How does a binder grip a patch that mixes lysine and arginine with leucine, proline and loop backbone? Flexible positive charges invite acidic partners but are comfortable in water, nonpolar groups reward a close fit, and backbone needs well-aimed hydrogen bonds. This site belongs to a DUF86 domain-containing protein from an unclassified Zunongwangia, and the binder is a nanobody. Every structure and binding effect here comes from computation, not measurement.

Target: MKNSLGYIQDMLEHISYIKDFLFDVSEEELSKNKEKEFAIIRSFEVIGEAGKKVDKHLKLKYPGIPWRKMAGFRDILIHDYDRVITEILWITATKELPPLKAQLLQIIEDES

Starting nanobody: EVQLVESGGGLVQAGGSLRLSCVASGIDIDDSITAWYRQPPGNERDWVATIDDGDTAYADSVKGRFTVSRDNAKNTLYLQMNSLEPEDTATYYCWDQEPDIWGQGTLVTVSS

Predicted structure:
């Protein structure tokens, strides 16, 4: 059975995948590449799902991490996919994932 | 508009108790994760305690001594501080996750 640190490692892995998918890619190029869009969406779904499985006790120790927002974003990607646009994916990947990555790495350091 | 206002700080002797209050206006804290942080003189702001929907978590340094609670009818977050130590001297801030907003702080000084 995977523990909360394992789920956080899954989140970090998929953040890394999104970074790789967007390597040397502009927002305009992303908007024209459905394969990359779908790959990024899938990794966001994993990030949100893994985040939902993190123990609430641990989430309460790191309230600055937007646990609910990630779960909400994952729910939109699954249930309201027609509201997903490239701009939202781009902003989330480029503006929101870097600080999230840093915070998740800090959890690994603190709790190991 | 949206505002968090702390009160209850002051000078107290080691071993004493204080209760801090944080009154929210313009938002409903019932729907949000809320927390207390503190900033010791000349140091960084440190997490103290979190409450979300009745669930709580505490920094190791305050476990067993501090209790976070809230009164949703009064839209107020509390921090009961018992067995105070000089190391608890800090400006205490309340924080709301969404919107990401801080109070102005209330100074607690614990004398030996």
């Amino acid at each position: 059975m995977k523990n909360s640190l394992g789920y956080i490692q899954d989140m970090l892995e998929h953040i890394s995948y999104i970074k790789d998918f967007l390597f040397d890619v502009s927002e305009e190029e992303l908007s024209k590449n459905k394969e990359k869009e779908f790959a990024i969406i899938r990794s966001f779904e994993v990030i949100g799902e893994a985040g939902k499985k993190v123990d609430k006790h641990l989430k309460l120790k790191y309230p600055g991490i937007p646990w609910r927002k990630m779960a909400g974003f994952r729910d939109i990607l699954i249930h309201d996919y027609d509201r997903v646009i490239t701009e939202i994916l781009w902003i989330t990947a480029t503006k929101e994932l870097p600080p999230l990555k840093a915070q998740l790495l800090q959890i690994i350091e603190d709790e190991s | 508009e949206v505002q968090l206002v702390e009160s209850g700080g002051g000078l107290v002797q080691a071993g004493g108790s204080l209760r801090l209050s944080c009154v929210a206006s313009g938002i409903d804290i019932d729907d949000s994760i809320t927390a207390w942080y503190r900033q010791p003189p000349g140091n960084e702001r440190d997490w103290v305690a979190t409450i979300d929907d009745g669930d709580t978590a505490y920094a190791d340094s305050v476990k067993g001594r501090f209790t976070v609670s809230r009164d949703n009818a009064k839209n107020t977050l509390y921090l009961q501080m018992n067995s105070l130590e000089p190391e608890d001297t800090a400006t205490y801030y309340c924080w709301d996750q969404e919107p990401d907003i801080w109070g102005q702080g209330t100074l607690v000084t614990v004398s030996s």

Numbering runs sequentially along each chain, without an antibody scheme. The target offers K56, K59, L60 and K61 on a helix, a loop from P63 to P66, then helical W67, R68 and K69. At the start, the nanobody's CDR2 covers K56 and L60, while its framework and CDR3 meet P63. Each step mutates the parent sequence, meaning the leading design at that point, and is compared with it.

We begin in CDR2 with T56L and A57T, under which interaction with the target is predicted to be strongly disfavoured. In the parent sequence, binder T56 grazes target L60 and binder A57 rests against it. The variant has no reliable pose. Extra bulk may crowd the helix, but the two mutations cannot be judged separately. Both are dropped.

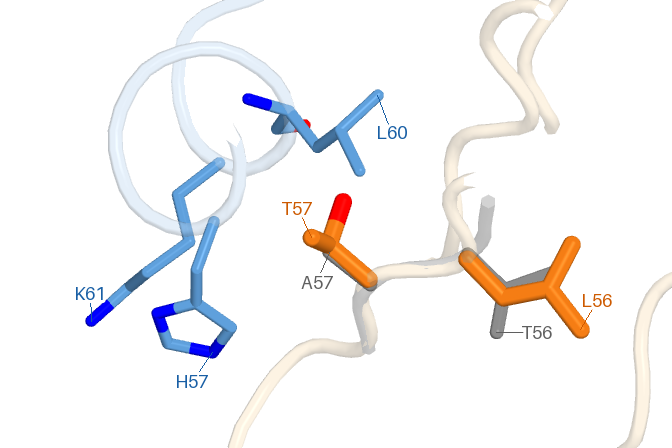
T56L and A57T laid onto the parent's pose near target H57, L60 and K61, with old side chains in gray, new ones in orange and target residues in blue. These views use one predicted model apiece and draw its polar contacts as dashes; some don't hold up in repeat predictions, and the text doesn't count them.

With I33M in CDR1 and D100Q in CDR3, predicted binding rises. Isoleucine only skimmed the target's P63 and R68, whereas the longer, more flexible methionine settles against K59, L60 and P63. Q100 hydrogen-bonds to the backbone of target G64, where aspartate had no lasting contact. Binder A35 and Y37 also close in on P63, and W95 bonds to its backbone. Either mutation could be responsible, and both enter the parent sequence.

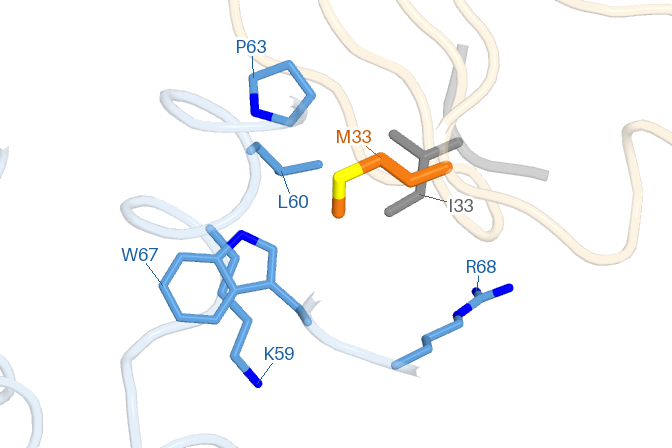
I33M with target K59, L60, P63, W67 and R68.

With T50L and T56I in CDR2, the modelled complex seems much more loosely bound. Binder T50 both touches target L60 and hydrogen-bonds to its backbone, something a leucine side chain cannot do. That loss is a plausible cause, though T56, at the edge of L60, changes too, and no dependable pose emerges. The pair is discarded.

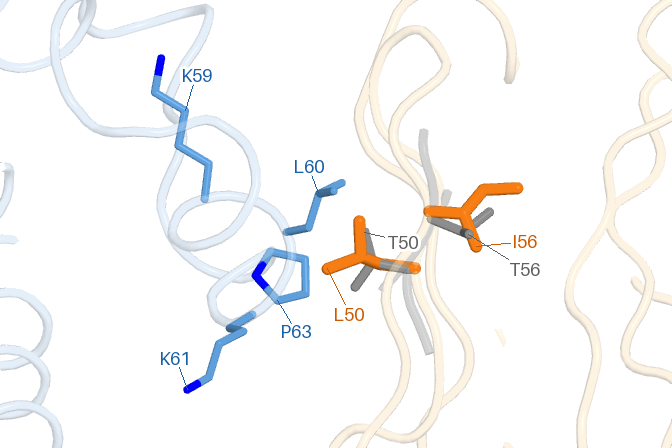
T50L and T56I laid onto the parent's pose near target K59, L60, K61 and P63.

Under M33Y, back in CDR1, the predicted interaction is heavily disfavoured. Methionine lies among the target's K59, L60 and P63, while the tyrosine variant cannot be placed with confidence. A broad, rigid ring probably cannot follow a contour that a slender chain can. M33 stays.

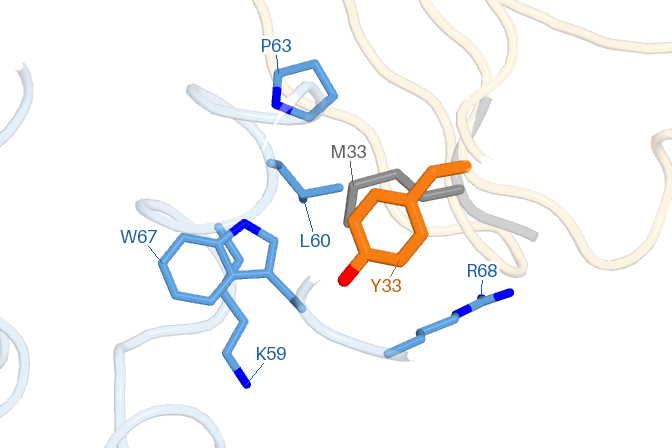
M33Y beside target K59, L60, P63, W67 and R68.

With D52N and D53E in CDR2, computed binding stays about level. Binder D52 forms a salt bridge with target K56, but neutral N52 only brushes L60, and E53 loses the faint touch that D53 had with K56. Meanwhile binder E98 pairs with target R68. That may compensate, or the original bridge may be worth little. The parent sequence is unchanged.

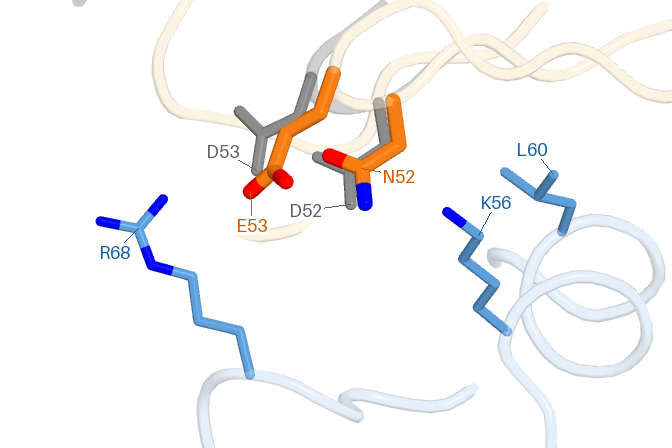
D52N and D53E with target K56, L60 and R68.

With Q97N in CDR3, the complex seems more tightly bound in the prediction. Glutamine hydrogen-bonds to the backbone of target P63 and I65 and leans on P66. Asparagine, one carbon shorter, keeps the bonds and gives up P66. The contacts alone do not explain the gain, though a shorter side chain may lose less freedom when it binds. N97 is carried forward.

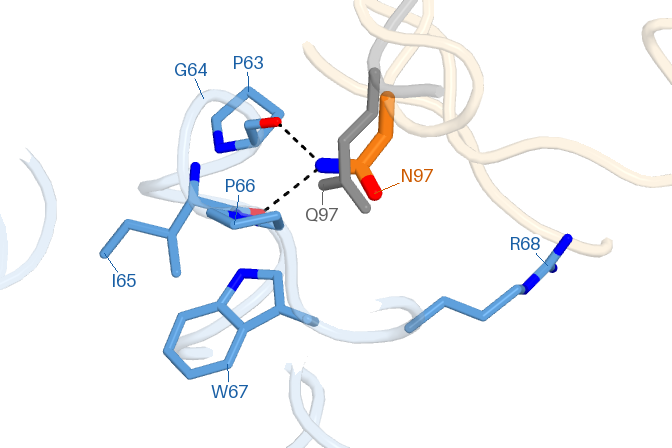
Q97N along the target stretch from P63 to R68.

Under T50R in CDR2, the modelled interaction is sharply disfavoured. Threonine fits against target L60 and P63 while bonding to the L60 backbone, and with arginine no trustworthy pose is found. A long, positive side chain is probably too big for this spot and unwelcome among the target's lysines. T50 remains.

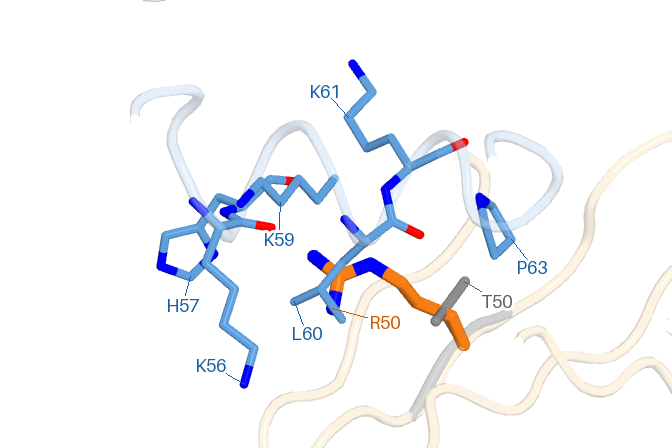
T50R laid onto the parent's pose near target K56, K59, L60, K61 and P63.

With D52E in CDR2, expected binding holds roughly steady. Glutamate keeps the salt bridge to target K56, adds a backbone hydrogen bond to it and reaches R68 as well. Binder D53 also pairs with K56, and E98 rests on R68. The richer network brings no clear benefit, perhaps because these charges give up favourable contact with water to form it. The mutation is not kept.

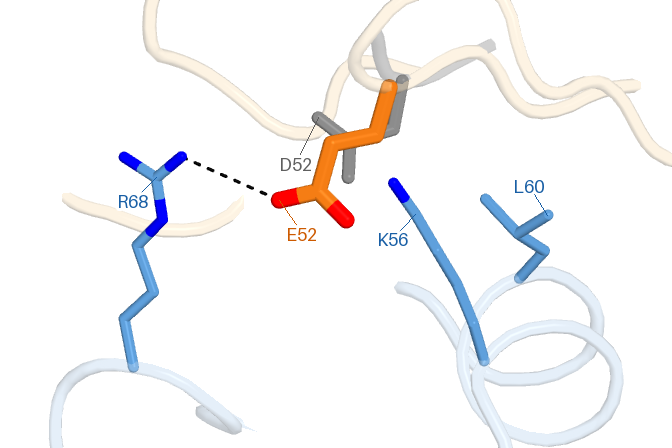
D52E with target K56, L60 and R68.

With A57P in CDR2, the predicted complex seems far looser. The binder's alanine sits against target L60, and the proline variant has no convincing pose. Proline is also nonpolar, but it restricts the backbone and removes an amide hydrogen, so it may distort this part of the nanobody. Alanine stays.

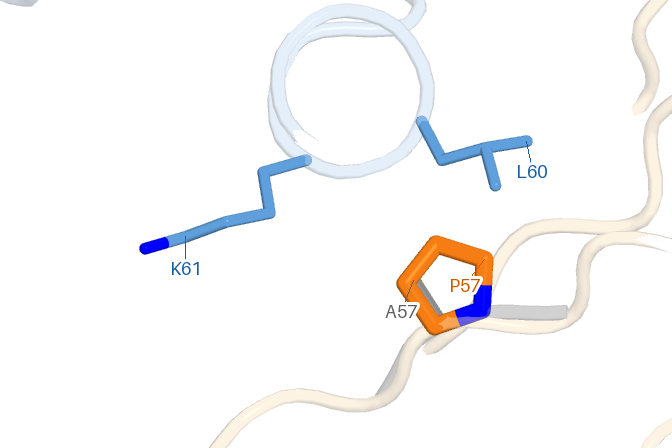
A57P laid onto the parent's pose beside target L60 and K61.

Under D31G in CDR1 and Q100R in CDR3, the computed interaction is essentially unaffected. Binder D31 has a backbone hydrogen bond with target R68, which fades to a glancing contact with glycine. R100 preserves glutamine's bond to the target's G64 backbone and adds contact with P66. The effects may cancel, or both may be small. Neither mutation is adopted.

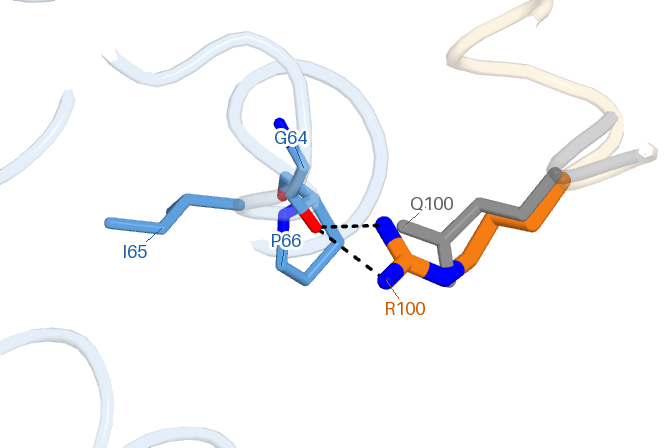
Q100R with target G64, I65 and P66.

With D52L in CDR2, predicted binding goes up. Leucine gives up the salt bridge to target K56 but still lies against that residue and gains a backbone hydrogen bond to it. Binder D53 takes over the charge pairing, and E98 meets R68. These gains also appeared with D52E without helping, so the likely difference is leucine itself: it can cover the lysine's hydrocarbon stem without putting another charge into an acidic loop. L52 joins the parent sequence.

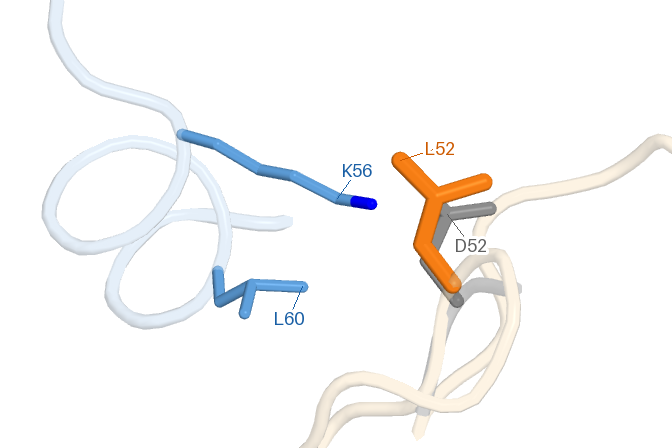
D52L beside target K56 and L60.

With A57R in CDR2, the modelled complex seems much less tightly bound. Alanine touched only target L60, while arginine also reaches H57 and K61 and hydrogen-bonds with the histidine. However, it brings its positive charge close to that of K61, and repulsion may outweigh the new contacts. The mutation is set aside.

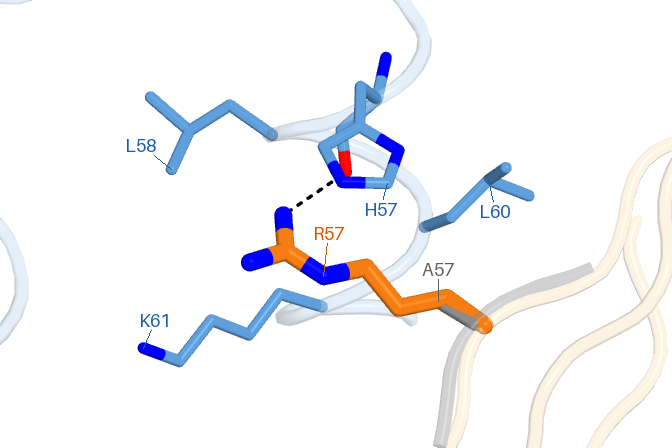
A57R among target H57, L58, L60 and K61.

Under D31S in CDR1, the predicted interaction is more or less unaffected. As with glycine, the backbone hydrogen bond to target R68 dwindles to a light touch. This time the mutation stands alone, which suggests that the bond contributes little. The parent sequence keeps D31.

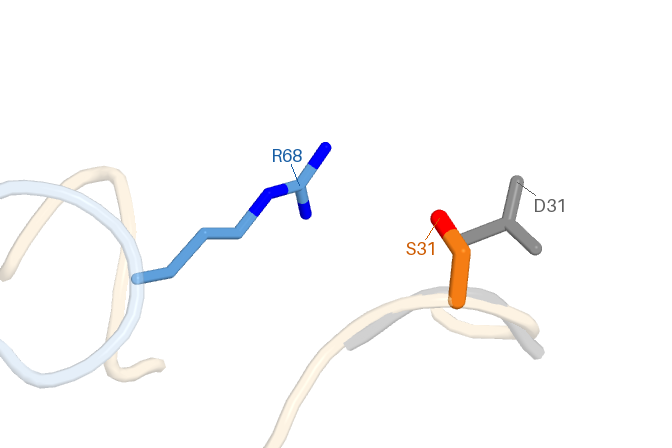
D31S next to target R68.

With I51E and L52I in CDR2, expected binding falls steeply. Binder I51 hardly meets target L60, L52 lies along K56, and the variant yields no credible pose. Position 51 usually faces a nanobody's core, where a charge would be disruptive, but isoleucine's earlier branch could also spoil the fit at 52. Both mutations are dropped.

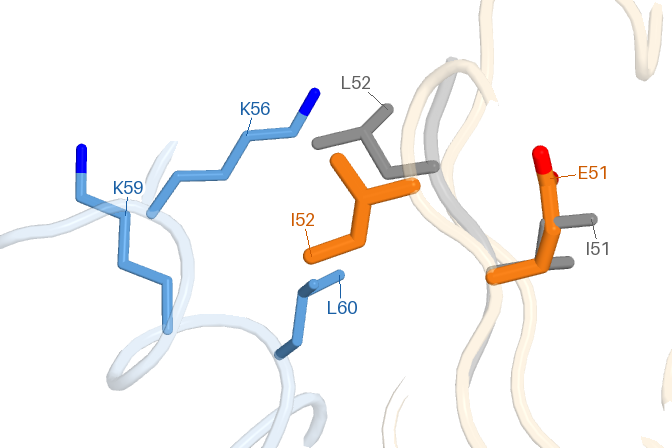
I51E and L52I laid onto the parent's pose near target K56, K59 and L60.

With T56I in CDR2 and W95S in CDR3, the complex seems far more loosely bound in the model. Binder I56 grazes target L60 just as threonine did. Tryptophan, however, covered target P63 and G64 and bonded to the P63 backbone, and serine holds no persistent contact. The binder also loses M33's contact with L60 and Q100's bond to G64. The missing ring is the likelier cause, though it is not tested alone. Neither mutation is kept.

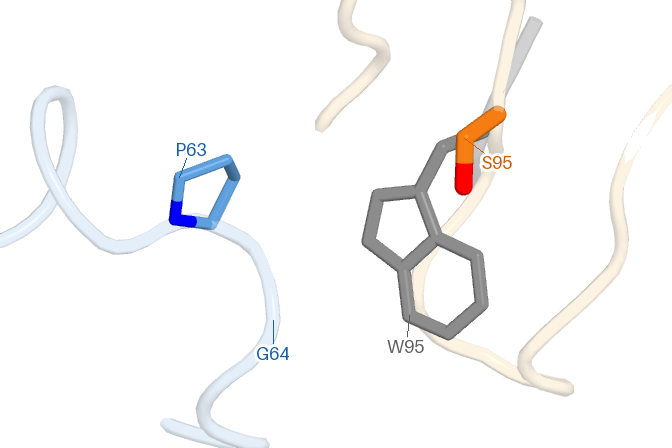
W95S with target P63 and G64.

Under T50R, now tried with L52 in the parent sequence, the predicted interaction is again strongly disfavoured. Threonine's fit against target L60 and P63 and its bond to the L60 backbone give way to an uncertain pose. Leucine nearby does not seem to make arginine easier to accommodate, and T50 is retained.

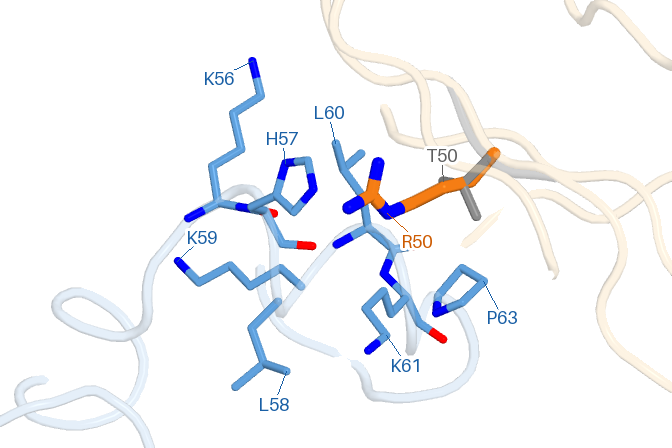
T50R laid onto the parent's pose near the target helix from K56 to K61, and P63.

The best design overall carries I33M, D52L, Q97N and D100Q. It is predicted to bind far better than the starting nanobody, with a confidently modelled interface.

Final nanobody: EVQLVESGGGLVQAGGSLRLSCVASGIDIDDSMTAWYRQPPGNERDWVATILDGDTAYADSVKGRFTVSRDNAKNTLYLQMNSLEPEDTATYYCWDNEPQIWGQGTLVTVSS

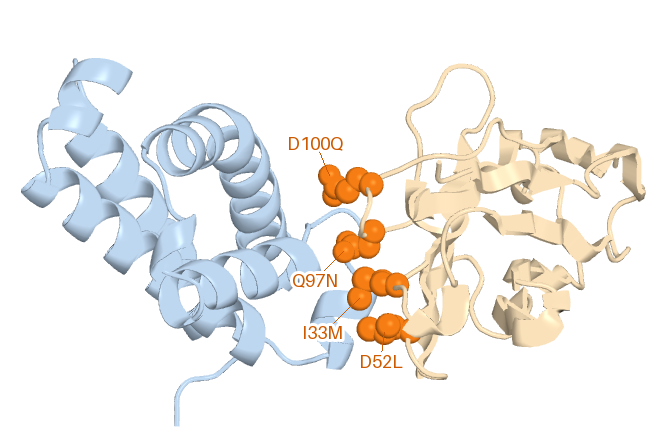
The final complex, with the target in pale blue, the binder in pale orange and side chains that differ from the start as orange spheres.

The predictions favour a close, mostly nonpolar fit around target L60 and P63. On the binder, that means flexible M33, which also reaches K59 and W67, compact T50 with its hydrogen bond, and small A57, while A35, Y37, W47 and W95 surround the proline. Along the target loop they favour neutral hydrogen-bonding side chains: W95, the short amide of N97, and Q100. At target K56 they favour leucine at binder position 52, with D53 and D55 supplying the salt bridges. Position 31, near target R68, appears tolerant.

They argue against tyrosine at binder position 33, arginine at 50 or 57, and proline at 57. Shrinking W95, charging I51 and enlarging T56 also look risky, although each was tried only alongside another mutation. On this positively charged site, side chains that fit are predicted to do more than additional salt bridges.